An exposed β-strand poses a double chemical problem: a binder must satisfy its backbone hydrogen bonds while accommodating the greasy and charged side chains around it. This site on the ribosome maturation factor RimP from Treponema offers such a strand, flanked by a helix and loops.

Target sequence: MEFILKKDIPYFSDCEPLVENSGFKLVDLNVFKRQDSWQVKAVIKGEKGVSVKDCASIHRILQARLEAILSSQDVVMEVSSPGINRVIKRSTELFAFKGEQAEIWDSAITEWRRGILKEVTEKNVTLTVNDTDIVIPYENIKKARCNL

Starting minibinder, 69 residues: QRRRERRVFAVELSDEVTYAAVLNSGRGAFSAESLRRFAERFRRENQLSEKLYRQLVRKLAEQLEEYEQ

Modelled complex:
């Protein structure tokens, strides 16, 4: 799992409020230029799941915003749900799964911890395992799985 | 340019868990190759079962067929 801050993800701060104002969480955002077009991949999450209608609504909102920011109408965009048993790629994704079951490979004990992701900060997470709160700093999180 | 419809493909796969995605082609066009690349990536990232992957491929092929008409 890569450690990253939300502020260091290109365009995340521009997109996150729009997704949240629509009632969803922005799990991840990737924006990069390939040849002559911008490539955008957004993953969104909702408490009651995410339908294709929800993805279409967010797609329209983000498309318009990013076309304006990038000064380009050649934006190839995908908006999708996170899928089950998601392998977490970047630490910022964990914010969207707060309050849900997670599995974390903790390098301090060389073991998987499974529990409820009680708290997520920019420095660590708190995982509740069998009613015990365990604080795990990001430097010890080698692998994580969410949306179990 | 704004009047030009953004062509979108939309998929929703349901078993016990729903997977959803909406994607466009930008100014380009959808092709069998671009959709195959999307499908293979989506399968890998979401760990789709073979059953769900076949559903995904079938739904994309149907939409591509309609798009090309």

The binder's second strand pairs with the target's backbone from Met77 to Ser81. Its first strand faces the target's helix, and its own first helix reaches target Glu78 and Lys41. All structures and changes in binding here are computed, not measured. Each mutant is built from and compared with the working design, the best so far.

## Mutant 1: Val22Leu

Binder Val22 rests against target Cys55, Ala56 and His59 and pairs backbones with target Val79. What is the net effect of Val22Leu on binding?

A large predicted loss. No reliable bound arrangement emerges, perhaps because leucine is too long for this space with the strands aligned as they are.

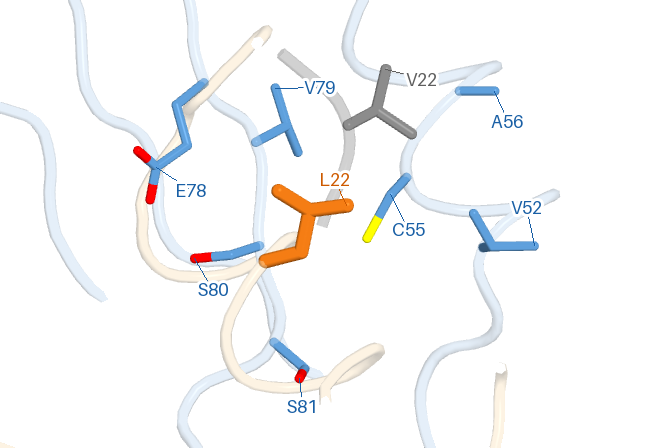
Val22Leu laid onto the earlier pose, with the old side chain gray, the new one orange and target residues, including Cys55, Ala56 and Val79, blue. Throughout, dashed lines are the polar contacts of just the one model drawn; the discussion ignores those that don't recur across predictions.

## Mutant 2: Ser34Glu

Ser34, in the binder's first helix, makes no lasting target contact. Will RimP be bound less tightly after Ser34Glu?

No, far more tightly in the prediction, and the edit is kept. Glu34 makes no lasting contact either, and binder Asn24 loses its hydrogen bond to target Gln63. The contacts do not explain the gain, though glutamate may stabilize the helix.

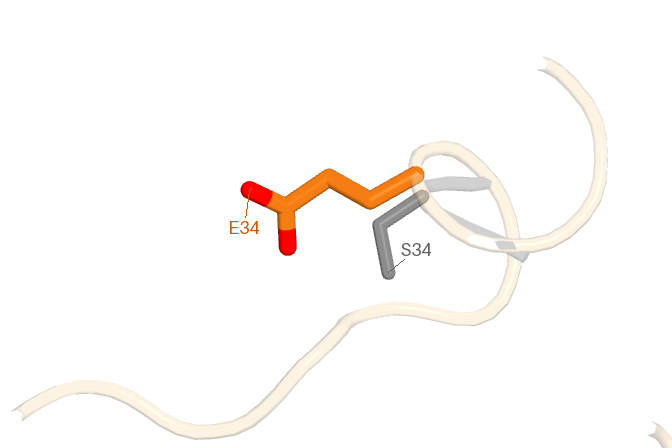
Ser34Glu, with no target residue close enough to draw.

## Mutant 3: Leu23Met and Gln47Trp

Binder Leu23 lies against target Glu78, while the binder's loop residue Gln47 hydrogen-bonds to the backbone of target Asn85. Is the mutant with Leu23Met and Gln47Trp predicted to be the better binder?

No, it is predicted far worse. It cannot be placed confidently on the target, and neither edit can be blamed alone.

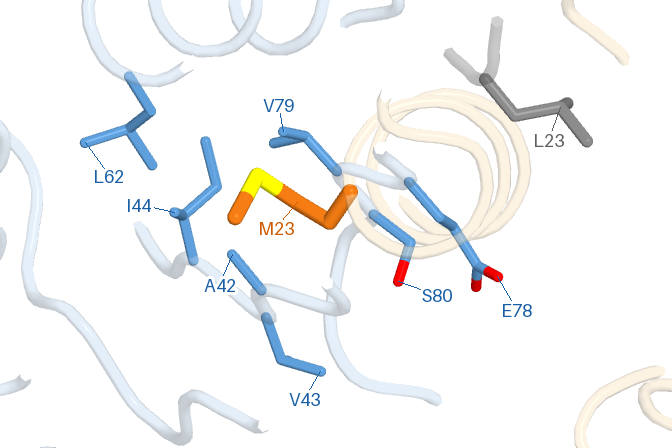
Leu23Met laid onto the earlier pose, near target Glu78, Val79 and Ser80.

## Mutant 4: Ala20Phe

Ala20, on the binder's pairing strand, touches target Ser51 and Val52 and bonds through its backbone to target Ser81. Does Ala20Phe improve complementarity?

No, predicted binding worsens. Phe20 keeps those bonds and contacts target Val50, Val52, Cys55 and Ser80, but binder Glu12 and Asn24 lose hydrogen bonds to the target's backbone. The ring probably fits at its neighbors' expense.

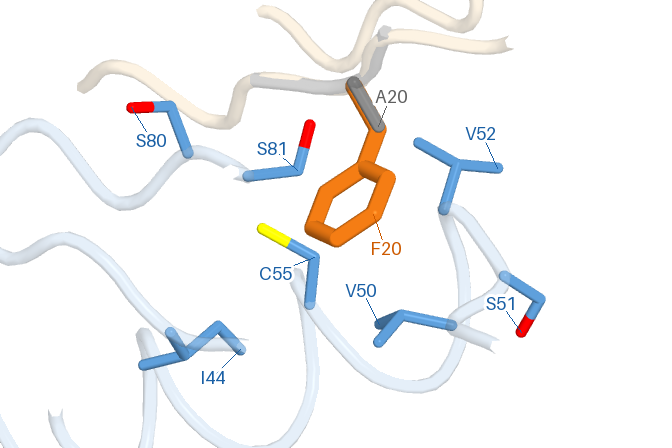
Ala20Phe among target Val50, Val52, Cys55 and Ser80.

## Mutant 5: Asn24Glu

Binder Asn24 hydrogen-bonds to target His59 and the backbone of target Val75 and Met77. Imagine a mutant differing only by Asn24Glu: how would its affinity compare?

Its predicted affinity is lower. Glu24 gives up those bonds and sits near target Glu67 and Asp74, where repulsion between like charges is a likely cost.

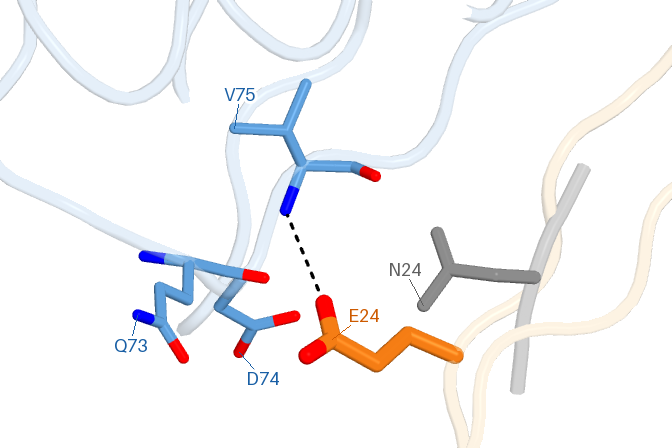
Asn24Glu near target Gln73, Asp74 and Val75, with the old binder laid onto the new pose.

## Mutant 6: Thr18Phe

Thr18, in the loop before the binder's pairing strand, grazes target Val50 and Ser81. What net effect does Thr18Phe have?

A large loss in computed binding. Phe18 settles against target Pro82 and Gly83, the binder shifts, and its Glu12 lets go of target Val52. Making room for the ring may pull the first strand out of place.

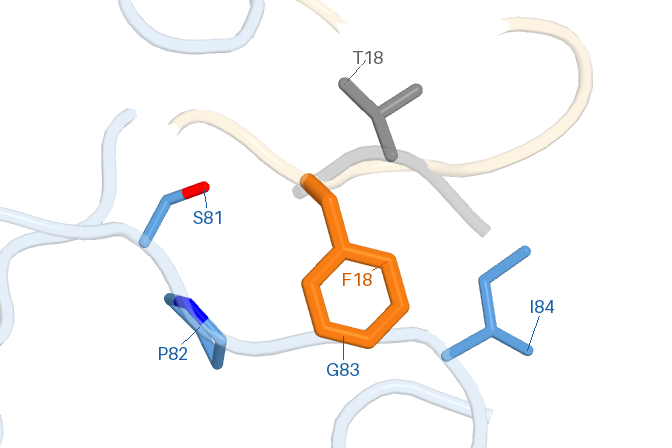
Thr18Phe near target Pro82 and Gly83, with the old binder laid onto the new pose.

## Mutant 7: Val8Ile and Thr18Ser

Val8, on the binder's first strand, has no steady partner, and binder Thr18 only skims the target. Will Val8Ile with Thr18Ser loosen binding?

No, binding is predicted to tighten, and both edits join the working design. Ile8 brushes target His59, and Ser18 brushes target Ser81. Such faint contacts neither explain the gain nor show which edit supplies it.

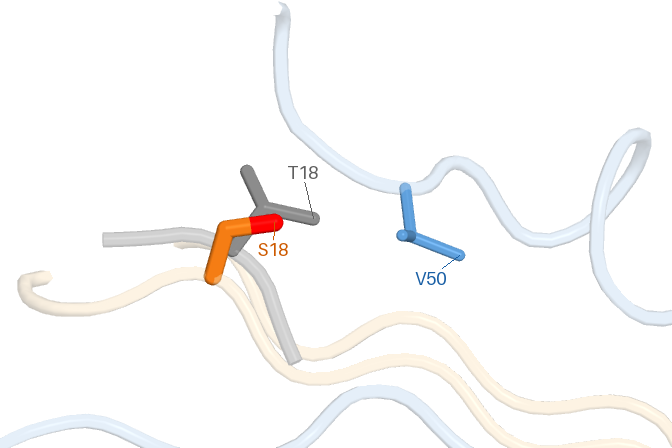
Thr18Ser beside target Val50.

## Mutant 8: Phe38Lys

Phe38 reaches from the binder's first helix to lie against target Glu78. Is the Phe38Lys mutant predicted to bind better?

No, far worse, with no dependable model of the complex. Although lysine could in principle pair with glutamate, the position seems to need the ring's broad nonpolar surface.

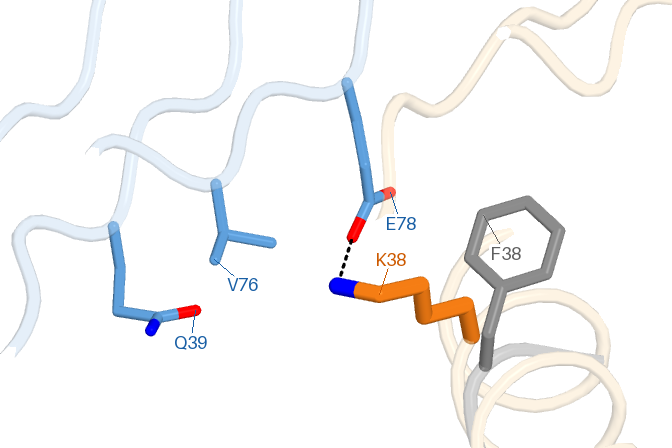
Phe38Lys with target Gln39, Val76 and Glu78.

## Mutant 9: Ala21Leu

Ala21, on the binder's pairing strand, touches target Ser80. Does Ala21Leu make the surfaces fit better?

No, modelled binding worsens. Leu21 adds contact with target Glu78, while binder Asn24 trades a hydrogen bond to the backbone of target Val75 for one to target Gln63. The added bulk may disturb how the strand sits.

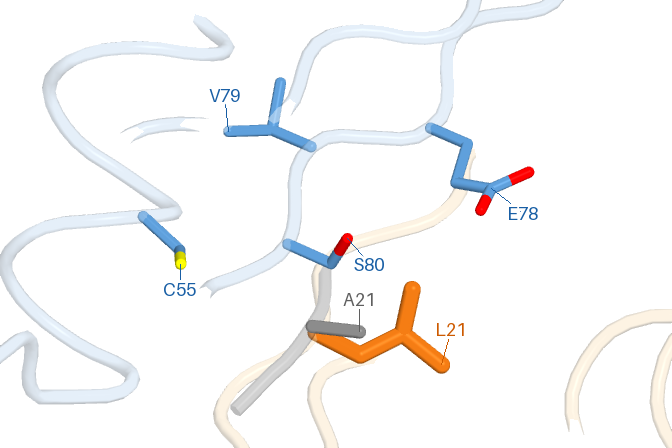
Ala21Leu near target Glu78, Val79 and Ser80.

## Mutant 10: Tyr19Phe

Tyr19, at the start of the binder's pairing strand, leans on target Gly83. If Tyr19Phe is the only change, how does affinity compare?

It is predicted to be much lower. Phe19 merely grazes target Ser81 and Pro82. Despite new contacts elsewhere, hydrogen bonds from binder Glu12 to target Val52 and binder Asn24 to target His59 disappear. The hydroxyl seems to matter, although its role is not evident from the contacts.

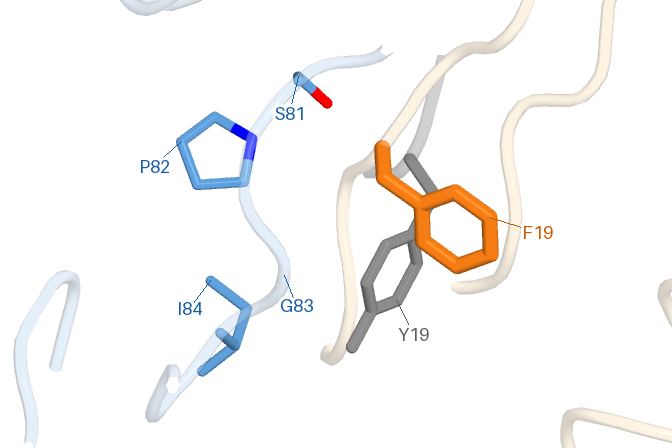
Tyr19Phe beside target Ser81, Pro82, Gly83 and Ile84.

## Mutant 11: Gln47Glu

Binder Gln47 now lightly touches target Asn85, Val87 and Arg145. What is the net effect of Gln47Glu?

A large predicted loss in binding, even though Glu47 forms a salt bridge with target Arg145. The contacts leave this unexplained; possibly the new charge costs more in lost hydration than the pairing repays.

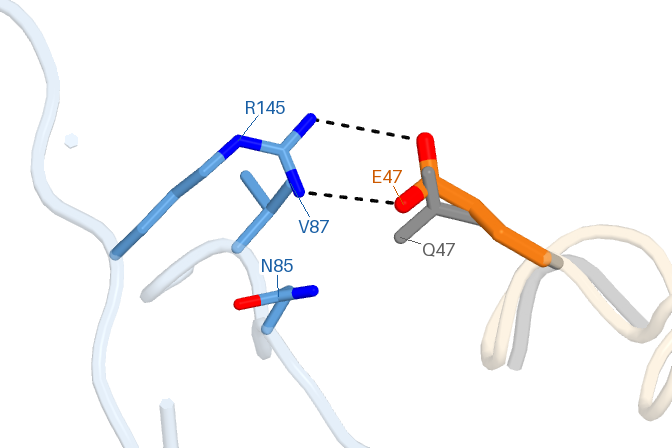
Gln47Glu with target Asn85, Val87 and Arg145.

## Mutant 12: Asn24Ile

Binder Asn24 still hydrogen-bonds to target His59, Val75 and Met77. Will the target be held less tightly after Asn24Ile?

No, it is predicted to be held more tightly, and the edit is kept. Ile24 lies against target Glu78, and the strand pairing slips by one residue: binder Ala21, Leu23 and Ser25 now pair with target Ser81, Val79 and Met77. Binder Arg6 gains hydrogen bonds to target Gln63 and Val75, and binder Tyr19 to target Val50. Isoleucine suits β-strands and plausibly favors this new alignment.

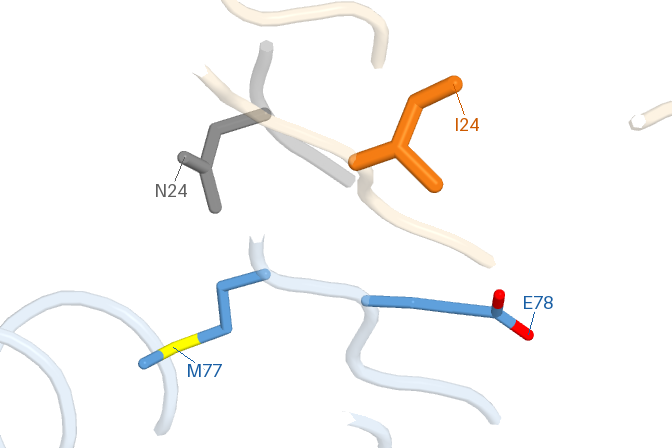
Asn24Ile near target Met77 and Glu78, with the old binder laid onto the new pose.

## Mutant 13: Ser18Lys

The binder's loop residue Ser18 now just reaches target Ile84. Is the Ser18Lys mutant expected to be the better binder?

No, it is predicted worse. Lys18 hydrogen-bonds to the backbone of target Val50, while binder Tyr19 loses its bond there. The long side chain may simply displace a more useful partner.

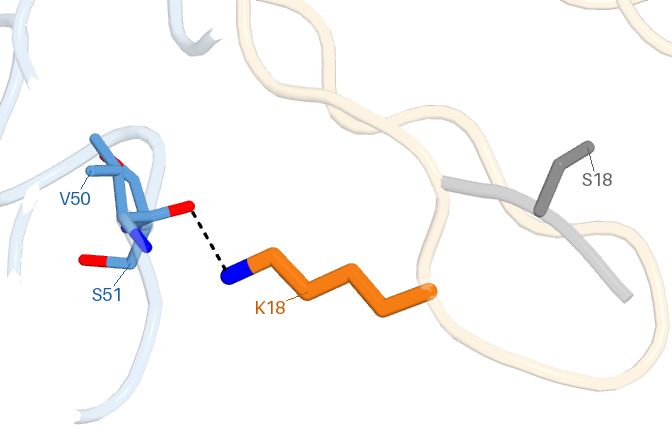
Ser18Lys near target Val50 and Ser51, with the old binder laid onto the new pose.

## Mutant 14: Glu12Phe

Glu12, on the binder's first strand, contacts target Ser51 and Val52 and hydrogen-bonds to the latter's backbone. Does Glu12Phe improve complementarity?

No, predicted binding worsens sharply. Phe12 touches target Val52 without the hydrogen bond, and binder Ile24 loses contact with target Glu78. These changes alone do not establish why the loss is so large.

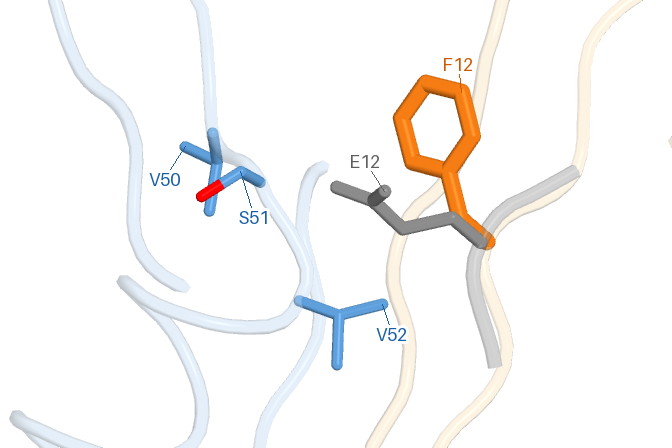
Glu12Phe beside target Val50, Ser51 and Val52.

## Mutant 15: Gly26Glu

Gly26, late in the binder's pairing strand, scarcely meets target Val75 and Val76. Imagine changing only this residue, by Gly26Glu: how would affinity compare?

Computed affinity is far lower. Glu26 contacts target Val76, which binder Phe30 no longer does, and binder Arg6 loses hydrogen bonds to target Gln63 and Val75. The new side chain probably crowds this end of the interface.

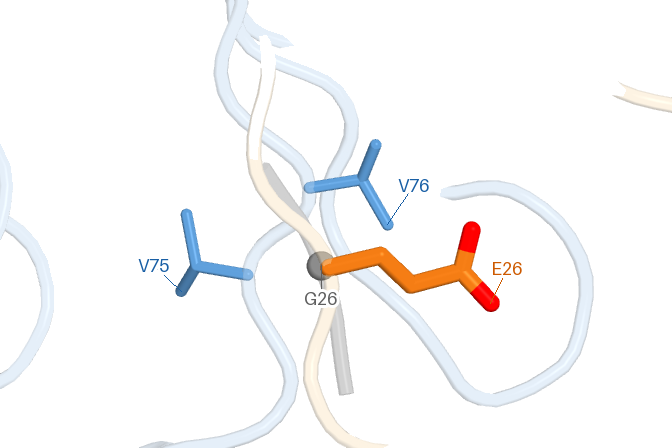
Gly26Glu beside target Val75 and Val76.

## Mutant 16: Ile8His

Binder Ile8 makes only glancing contact with target His59. What does Ile8His do to binding overall?

It brings a large predicted loss, leaving no trustworthy bound structure. Valine and isoleucine are both tolerated here, suggesting that a nonpolar, β-branched residue supports the binder's first strand.

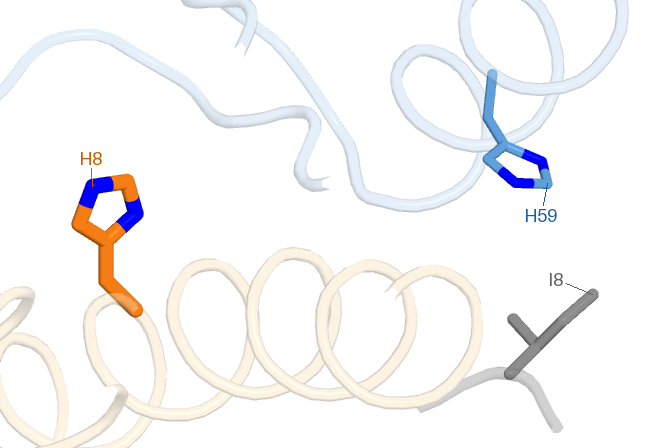
Ile8His laid onto the earlier pose, near target His59.

## Mutant 17: Glu12Trp

Binder Glu12 sits against target Ser51 and Val52, bonded to the valine's backbone. Will binding be weaker after Glu12Trp?

No, it is predicted to be about equally tight, and the working design stays. Trp12 only brushes target Val50, Ser51 and Val52. The glutamate's hydrogen bond thus appears dispensable, and the contacts do not explain why tryptophan is tolerated when phenylalanine is not.

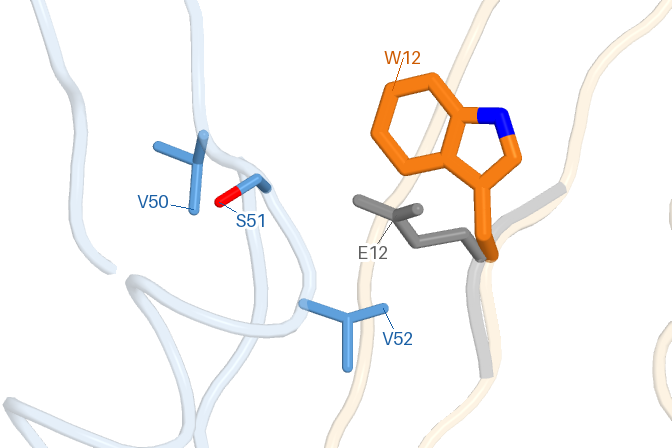
Glu12Trp beside target Val50, Ser51 and Val52.

## Mutant 18: Ala10Tyr

Ala10, on the binder's first strand, rests on target Val52. Is the Ala10Tyr mutant predicted to bind better?

No, it is predicted comparable, and the edit is not kept. Tyr10 retains the contact, while binder Arg6 loses bonds to the backbone of target Gln73 and Val75. There appears to be room for a ring, but no net benefit.

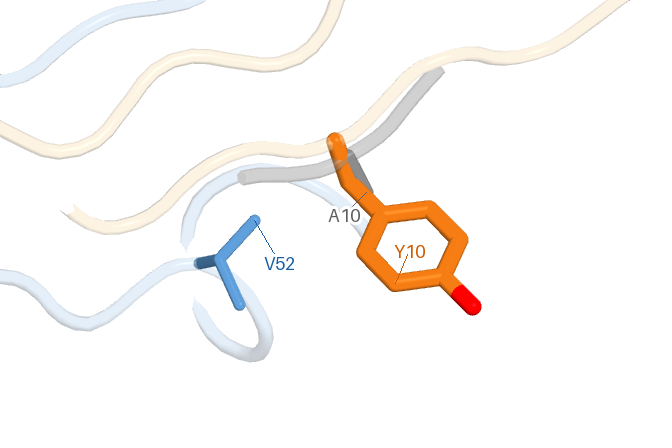
Ala10Tyr beside target Val52.

## Mutant 19: Tyr19Phe and Ala21Arg

Binder Tyr19 hydrogen-bonds to the backbone of target Val50, while binder Ala21 touches target Ser51 and pairs with target Ser81. Do Tyr19Phe and Ala21Arg together improve the fit?

No, predicted binding worsens greatly. Arg21 takes over the bond to target Val50 and also contacts target Ser51 and Val52, while Phe19 only skims target Ile84. Tyr19Phe alone is damaging in an earlier working design, but the effects cannot be separated here.

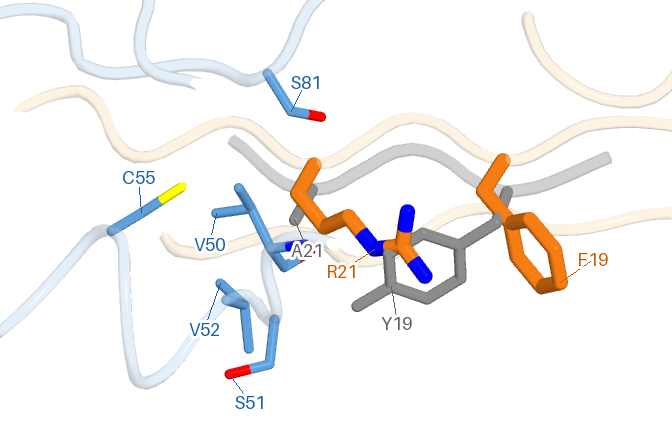
Ala21Arg and Tyr19Phe near target Val50, Ser51, Val52 and Ser81.

## What the target asks of a binder

The best design carries Val8Ile, Thr18Ser, Asn24Ile and Ser34Glu. It has a confidently modelled interface and is predicted to bind far better than the start.

Final sequence: QRRRERRIFAVELSDEVSYAAVLISGRGAFSAEELRRFAERFRRENQLSEKLYRQLVRKLAEQLEEYEQ

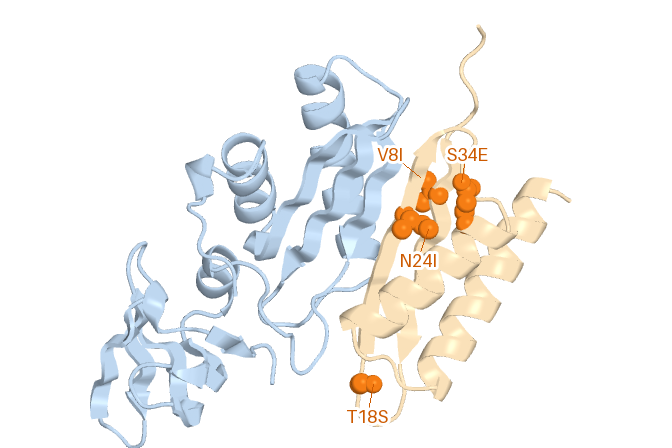
The final complex, with the target pale blue, the binder pale orange and side chains that differ from the start as orange spheres.

The predictions favor a binder strand that pairs with RimP through Ala21, Leu23 and Ser25. Nonpolar side chains support it: binder Leu23 meets target Cys55, Ala56 and His59, and binder Ile24 and Phe38 cover target Glu78. Polar contacts surround this core. Binder Tyr19 bonds to target Val50, and binder Arg6, Arg41 and Glu45 form salt bridges with target Glu67, Glu78 and Lys41, though no edit tests these bridges.

On the binder, the predictions also favor a small residue at 18, glycine at 26, tyrosine over phenylalanine at 19, a β-branched nonpolar residue at 8, glutamine at 47 and, away from the interface, glutamate at 34. They disfavor glutamate at 24 or 26, lysine at 38, and added bulk at 20 to 22, at least in the original strand alignment. Above all, they discourage gaining a new contact at the expense of those that hold the strand in place.